# Replacing side chains in a minibinder for a Nocardia integrase

The target is a site-specific integrase from Nocardia, possibly just one domain of it.

Target sequence: MPVDHVYLTHDQVADLAAEVSKHSEIVMLLAYSGLRWGEMAALRPRDVNLRRRRIHIVRSASKVNSRTVIGTPKTWELRSVAIPAEVAELLAPVVTAQRDPVGLLWSRPDGTPIRPPTTTHWFTKAVGRRISASVPLDEDGEPDGPPTFPRVTAHQLRHTAASLMIASGAHVKTIQRQLGHKTATMTLDNYGHLFDDDLDGVADRMGVGFRAAAARCAQNGPTQPNLRVVGA

Starting binder: RRKKMTRAEYDRLIEEAAEEAKREFRARHGISPDEDDDYADQESSDEQMALFWPKLDEIQDAYVASASSSDDDDQ

Computed backbone of the complex, before any changes:
């Protein structure tokens, strides 16, 4: 059975990023890279190649008992992710402000990684404000229906990343590598329903190739023998 | 006579619901009110949001319902 995830549009990501009181670059990074929060929270300047627009995922922050611990992810989660140039531009001041190449890009005052959102977190408050702002109003300014901005969590921004990659033409294997899924089956189980089911379109595109090859042969003719397979 | 819910009251109730969900989560896990402890994993974040979303639903329903109030006799 397909999993029903929350997917933000490009415009909704931008609206959320503009709404947050801080760290709009984190919202954009999560939505356009598919990083898990713990992977983002463990990032150092040395893990980010702004010129090549790559982020190297080699560490992740997680909770052990009541403490945040940075550890090594599983082998299939070790990866290089690509980011758009626009996201690299947003990250540049954060990366350059951290003078220690092994210091965290973002940290709490005590130097530990920033933690995933709770209900009172700046991310969650911004989602709440976007939901409120999206309540349609009638001509008298009264609410006229349900809000149109979806309830999204920070971890669900990787579902948005998957959706935006599919809409941009990414192959399932590309998405698997970007998200760090152990198998392509995991990617298909989560997002397979988002791929275009267009049998006629596929056949038409195959026909374009067929006609181009036929035209080339008709003009310049192969010197190869004519072989024909005939039913018995 | 029922009073229409303003946008400001709707927003305030959302913030109160977020605080209530936080208190419920902390009570479930034995976290003292004195601890400055935002748990740093995805599971605790998801659990807190699961406490919050139903409260948000109730507030949203009340907001819409107050606008369609049948106070027409008093208008």

All structures here are computed, and every outcome comes from a predicted score for the interface rather than a measurement.

## 1. Phe52Tyr

Phe52, in the binder's second helix, rests against the target's Thr119. With tyrosine here, the variant ranks about the same, so the starting sequence remains the working design. The new ring keeps that contact and also meets the target's Thr124, with no evident benefit from the added hydroxyl.

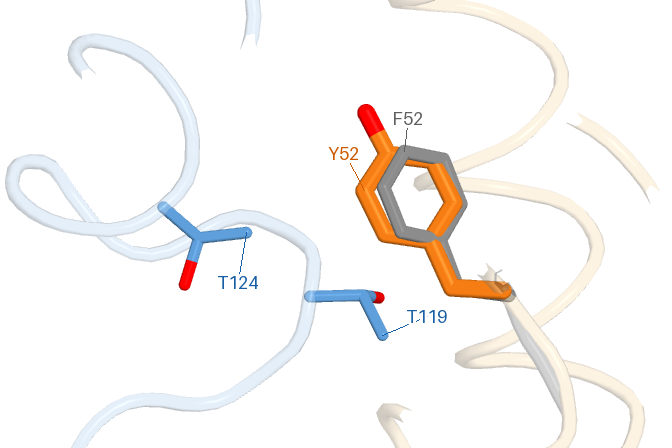
Phe52Tyr beside the target's Thr119 and Thr124, with the old side chain gray, the new one orange and target residues blue. In every panel, a dashed line is a polar contact in that particular model; only those that persist from model to model count as bonds in the text.

## 2. Tyr63Asp

Farther along that helix, Tyr63 lies against the target's Val135 and Pro143. The modelled interface deteriorates sharply with aspartate. Asp63 finds no lasting partner, and the salt bridge from binder Lys4 to target Glu142 disappears. A short, charged side chain probably cannot cover this nonpolar patch.

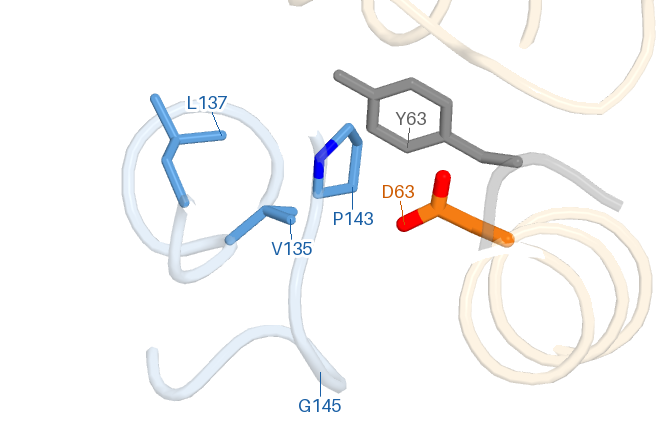
Tyr63Asp with the target's Val135, Leu137, Pro143 and Gly145.

## 3. Tyr10Gln

Tyr10, in the binder's first helix, covers the target's Ser132 and Val135. Predicted affinity falls when it becomes glutamine. Gln10 only grazes Ser132 and loses Val135, suggesting that this spot needs the broad face of a ring.

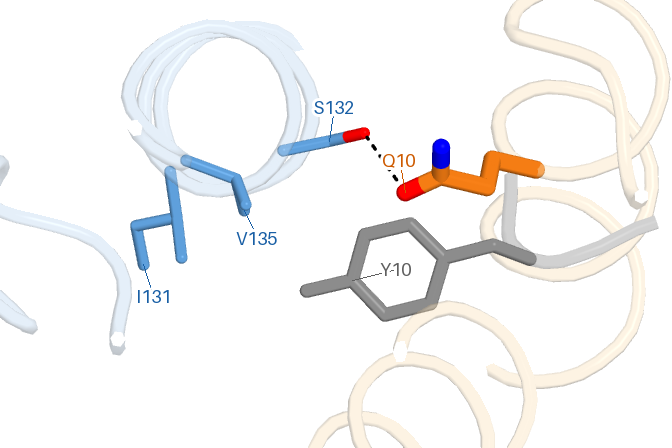
Tyr10Gln with the target's Ile131, Ser132 and Val135.

## 4. Ala21Gln

Ala21, also in the first helix, sits against the target's Thr119. The glutamine variant ranks worse. It still touches Thr119, but binder Tyr10 loses target Val135, and binder Ala40 loses target Arg115. The longer side chain may nudge the binder out of place.

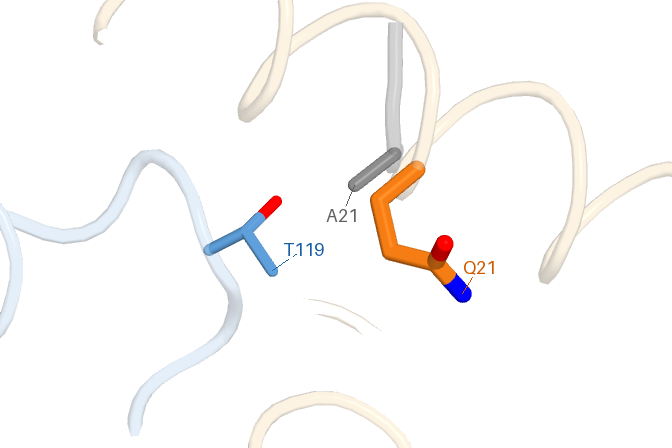
Ala21Gln beside the target's Thr119.

## 5. Leu56Asn

Leu56, in the second helix, makes only glancing contact with the target's Ile131. Asparagine here is far inferior by the score. The binder can no longer be placed reliably on the target, so there are no new contacts to interpret. Leucine may support the binder's own fold, a job that polar asparagine would do poorly.

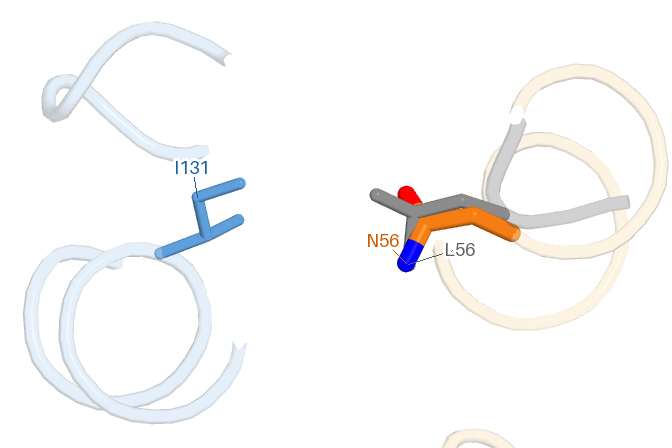
Leu56Asn near the target's Ile131.

## 6. Asp57Glu

The neighboring Asp57 forms a salt bridge with the target's Arg151. Lengthening it to glutamate lowers predicted affinity. The bridge survives, but binder Tyr10 loses target Val135 and other contacts shift. Since the charge is unchanged, the extra carbon may force a less favorable fit.

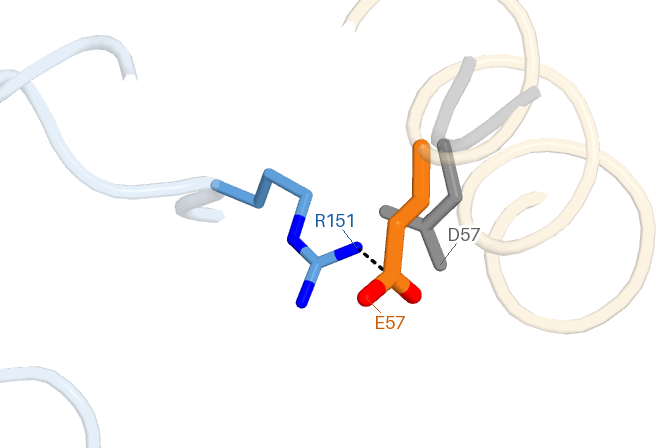
Asp57Glu with the target's Arg151.

## 7. Ala40Gly

Ala40, in the loop between the binder's helices, touches the target's Arg115. Glycine leaves the ranking essentially unchanged and is not kept. It only brushes the target's Lys63, Arg115 and Pro116, so the alanine methyl group seems to contribute little.

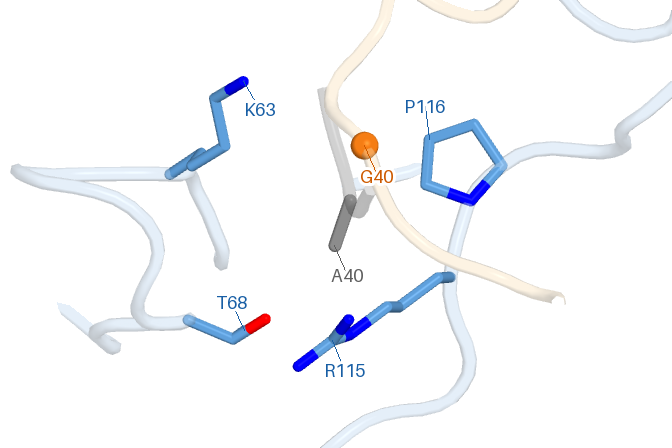
Ala40Gly with the target's Lys63, Thr68, Arg115 and Pro116.

## 8. Lys22Glu

Lys22, in the first helix, hardly reaches the target's Thr119 and Thr120. With glutamate, the modelled interface improves, and this variant becomes the working design.

Glu22 lies against Thr120 and hydrogen bonds to it, with a backbone hydrogen bond to Thr119 as well. In the binder's loop, Asp36 and Asp37 gain salt bridges to target Arg108. A carboxylate is a good acceptor for a threonine hydroxyl, and removing a positive charge may also help the binder settle against this arginine-bearing surface.

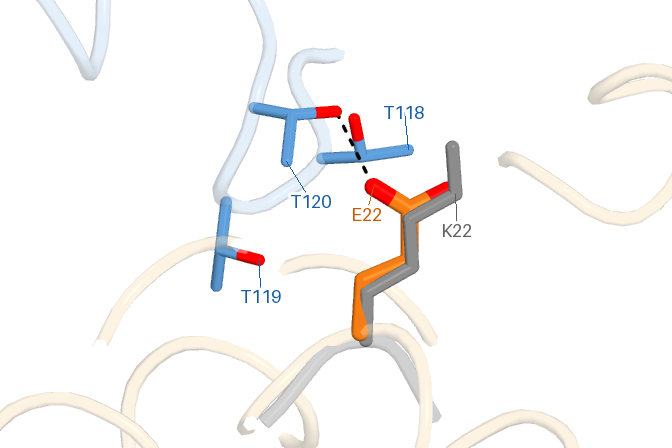
Lys22Glu with the target's Thr118, Thr119 and Thr120.

## 9. Gln60Glu

Gln60, in the second helix, rests on the target's Pro147 and hydrogen bonds to its Arg151. Predicted affinity holds steady with glutamate, and the working design stands. Glu60 keeps the proline contact and turns the hydrogen bond into a salt bridge. That may add little because binder Asp57 already pairs with the same arginine.

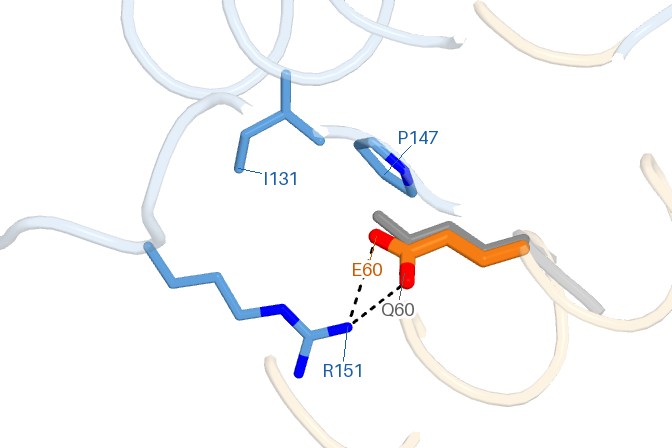
Gln60Glu with the target's Ile131, Pro147 and Arg151.

## 10. Tyr39Gln

Tyr39, in the binder's loop, leans on the target's Thr118 and makes a backbone hydrogen bond to its Lys63. The glutamine variant ranks far worse. Gln39 adds a hydrogen bond to Lys63 and touches target Ser66, but it leaves Thr118, and binder Asp36 and Asp37 both lose their bridges to target Arg108. The ring probably holds the acidic loop in a position that one extra hydrogen bond cannot secure.

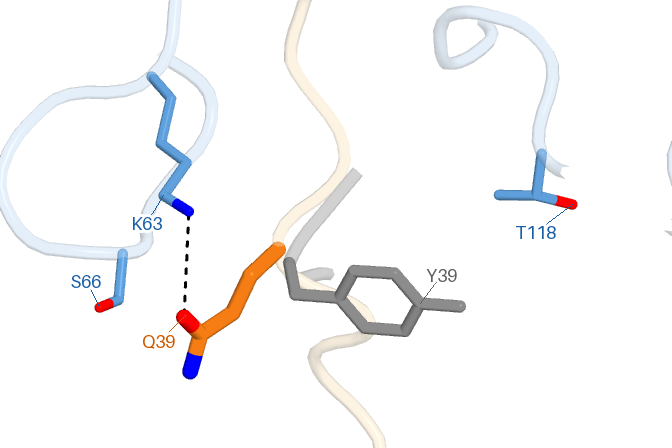
Tyr39Gln with the target's Lys63, Ser66 and Thr118.

## 11. Tyr63Phe

This replacement removes only the hydroxyl from binder Tyr63, whose ring covers the target's Val135 and Pro143. The result is inferior by the score. Phe63 retains both contacts, so they do not explain the decline. Taken with the aspartate variant, it suggests that both ring and hydroxyl matter.

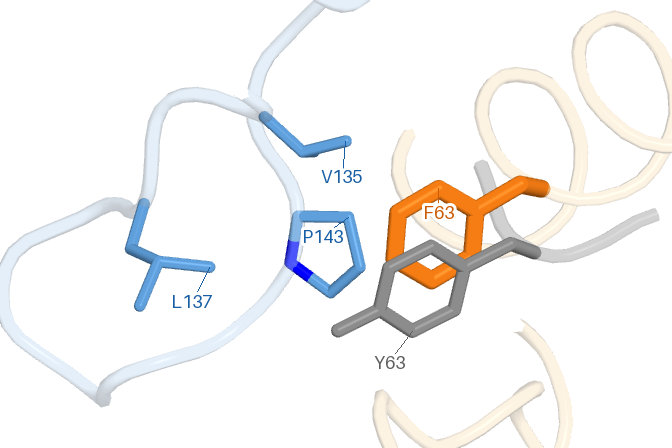
Tyr63Phe with the target's Val135, Leu137 and Pro143.

## 12. Ala67Glu

Ala67, late in the second helix, touches the target's Pro143. Predicted affinity falls steeply with glutamate. Glu67 still meets the proline but also presses close to the target's Glu142, and repulsion between the two carboxylates is the likely cost.

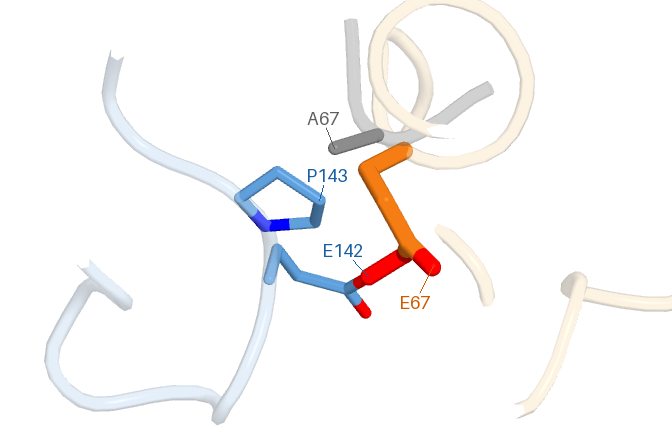
Ala67Glu with the target's Glu142 and Pro143.

## 13. Glu22Arg

Binder Glu22 hydrogen bonds to the target's Thr120 and, through a backbone link, to Thr119. Arginine makes the modelled interface deteriorate, so glutamate stays. Arg22 touches Thr120 but forms neither bond, while binder Asp36 and Asp38 lose salt bridges to target Arg108. Both basic residues trail glutamate here, which points to a preference for an acidic hydrogen bond acceptor.

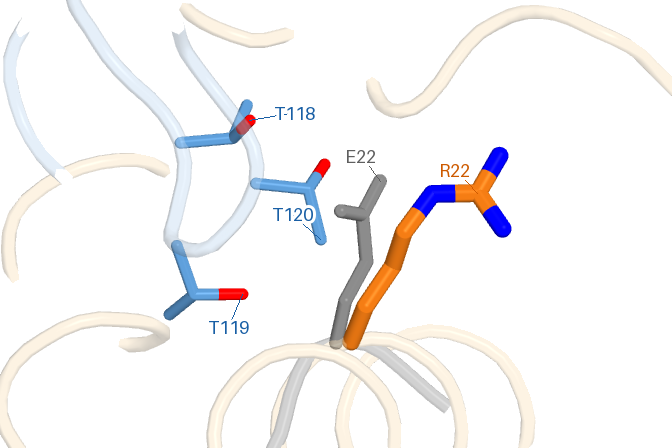
Glu22Arg with the target's Thr118, Thr119 and Thr120.

## 14. Asp11Arg

Asp11, in the first helix, hydrogen bonds to the target's Ser132. The arginine variant is superior by the score and becomes the working design, carrying Glu22 with it.

Arg11 gives up that bond and lies along the target's Arg129. Nearby, binder Arg7 exchanges its bond to the Ser132 side chain for bonds to the target backbone at Ser132 and Ala133. Charge attraction cannot explain a contact between two arginines, so the gain may come from their long side chains nestling together and from the repositioning of Arg7.

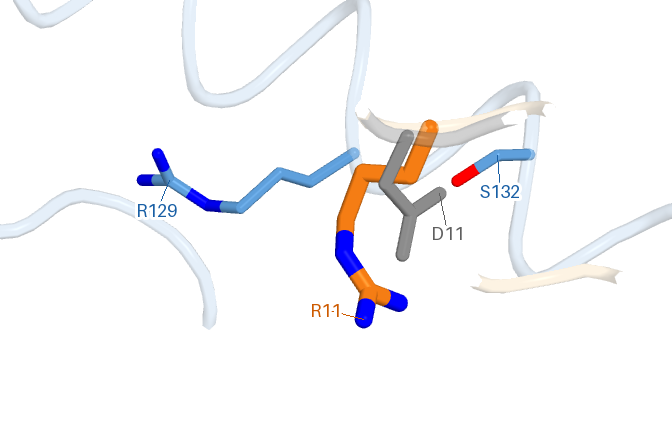
Asp11Arg with the target's Arg129 and Ser132.

## 15. Val64Ile

Val64, in the second helix, just skims the target's Pro143. Isoleucine ranks level with it and is not adopted. The larger side chain also approaches the target's Gly145 and Pro146, but all these contacts are faint, probably too faint to matter.

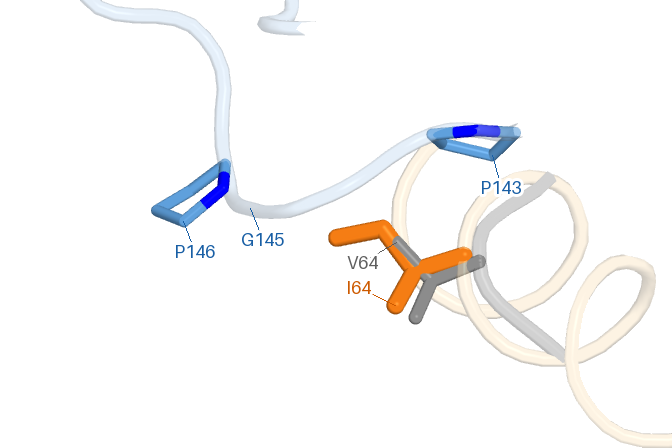
Val64Ile near the target's Pro143, Gly145 and Pro146.

## 16. Ala18Gly

Ala18, in the first helix, rests against the target's Thr119 and makes a backbone hydrogen bond with it. Glycine produces no clear change in predicted affinity, and alanine stays. The side chain contact vanishes while the bond persists, suggesting that the backbone does the useful work.

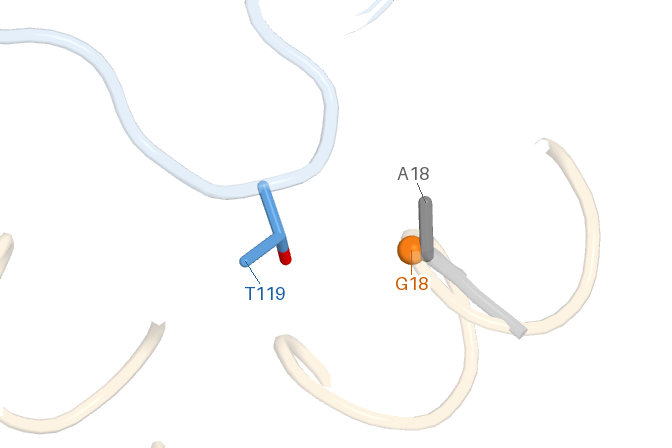
Ala18Gly beside the target's Thr119.

## 17. Ala40Val

Binder Ala40, the loop residue beside the target's Arg115, now becomes valine. The modelled interface is about as good as before, so the working design is unchanged. Val40 additionally reaches the target's Pro116 and Thr118, but binder Tyr39 loses Thr118, and the two effects may cancel.

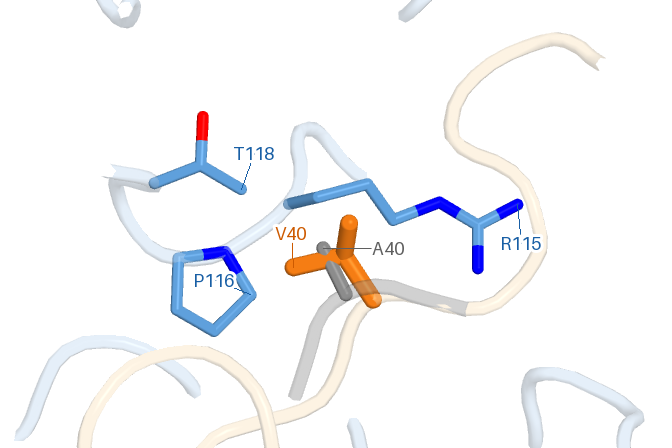
Ala40Val with the target's Arg115, Pro116 and Thr118.

## What this target wants from a binder

The best design carries Lys22Glu and Asp11Arg. It ranks far better than the start, and its interface is predicted with confidence.

Final binder: RRKKMTRAEYRRLIEEAAEEAEREFRARHGISPDEDDDYADQESSDEQMALFWPKLDEIQDAYVASASSSDDDDQ

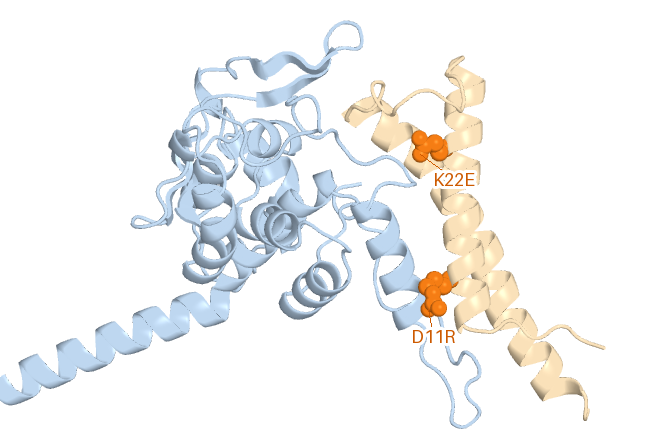
The final complex, with the target pale blue, the binder pale orange and the side chains that differ from the start as orange spheres.

Around the target's Val135 and Pro143, the predictions favor tyrosines at binder positions 10 and 63, and alanine over glutamate at 67, next to target Glu142. Arginine is preferred to aspartate at binder position 11, against target Arg129.

Along the target's Thr118 to Thr120, they favor a binder with a small residue at 21, glutamate at 22 and tyrosine at 39. The last two appear to help the binder's loop aspartates pair with target Arg108. Target Arg151 is better matched by aspartate than glutamate at binder position 57, and the binder's Leu56 is worth keeping despite its slight contact.

Binder positions 18, 40, 52, 60 and 64 tolerate the modest replacements tried. The predictions argue against trading the interface tyrosines or Leu56 for nonaromatic polar residues, dropping the Tyr63 hydroxyl, placing a base at 22, or bringing an acid close to the target's Glu142.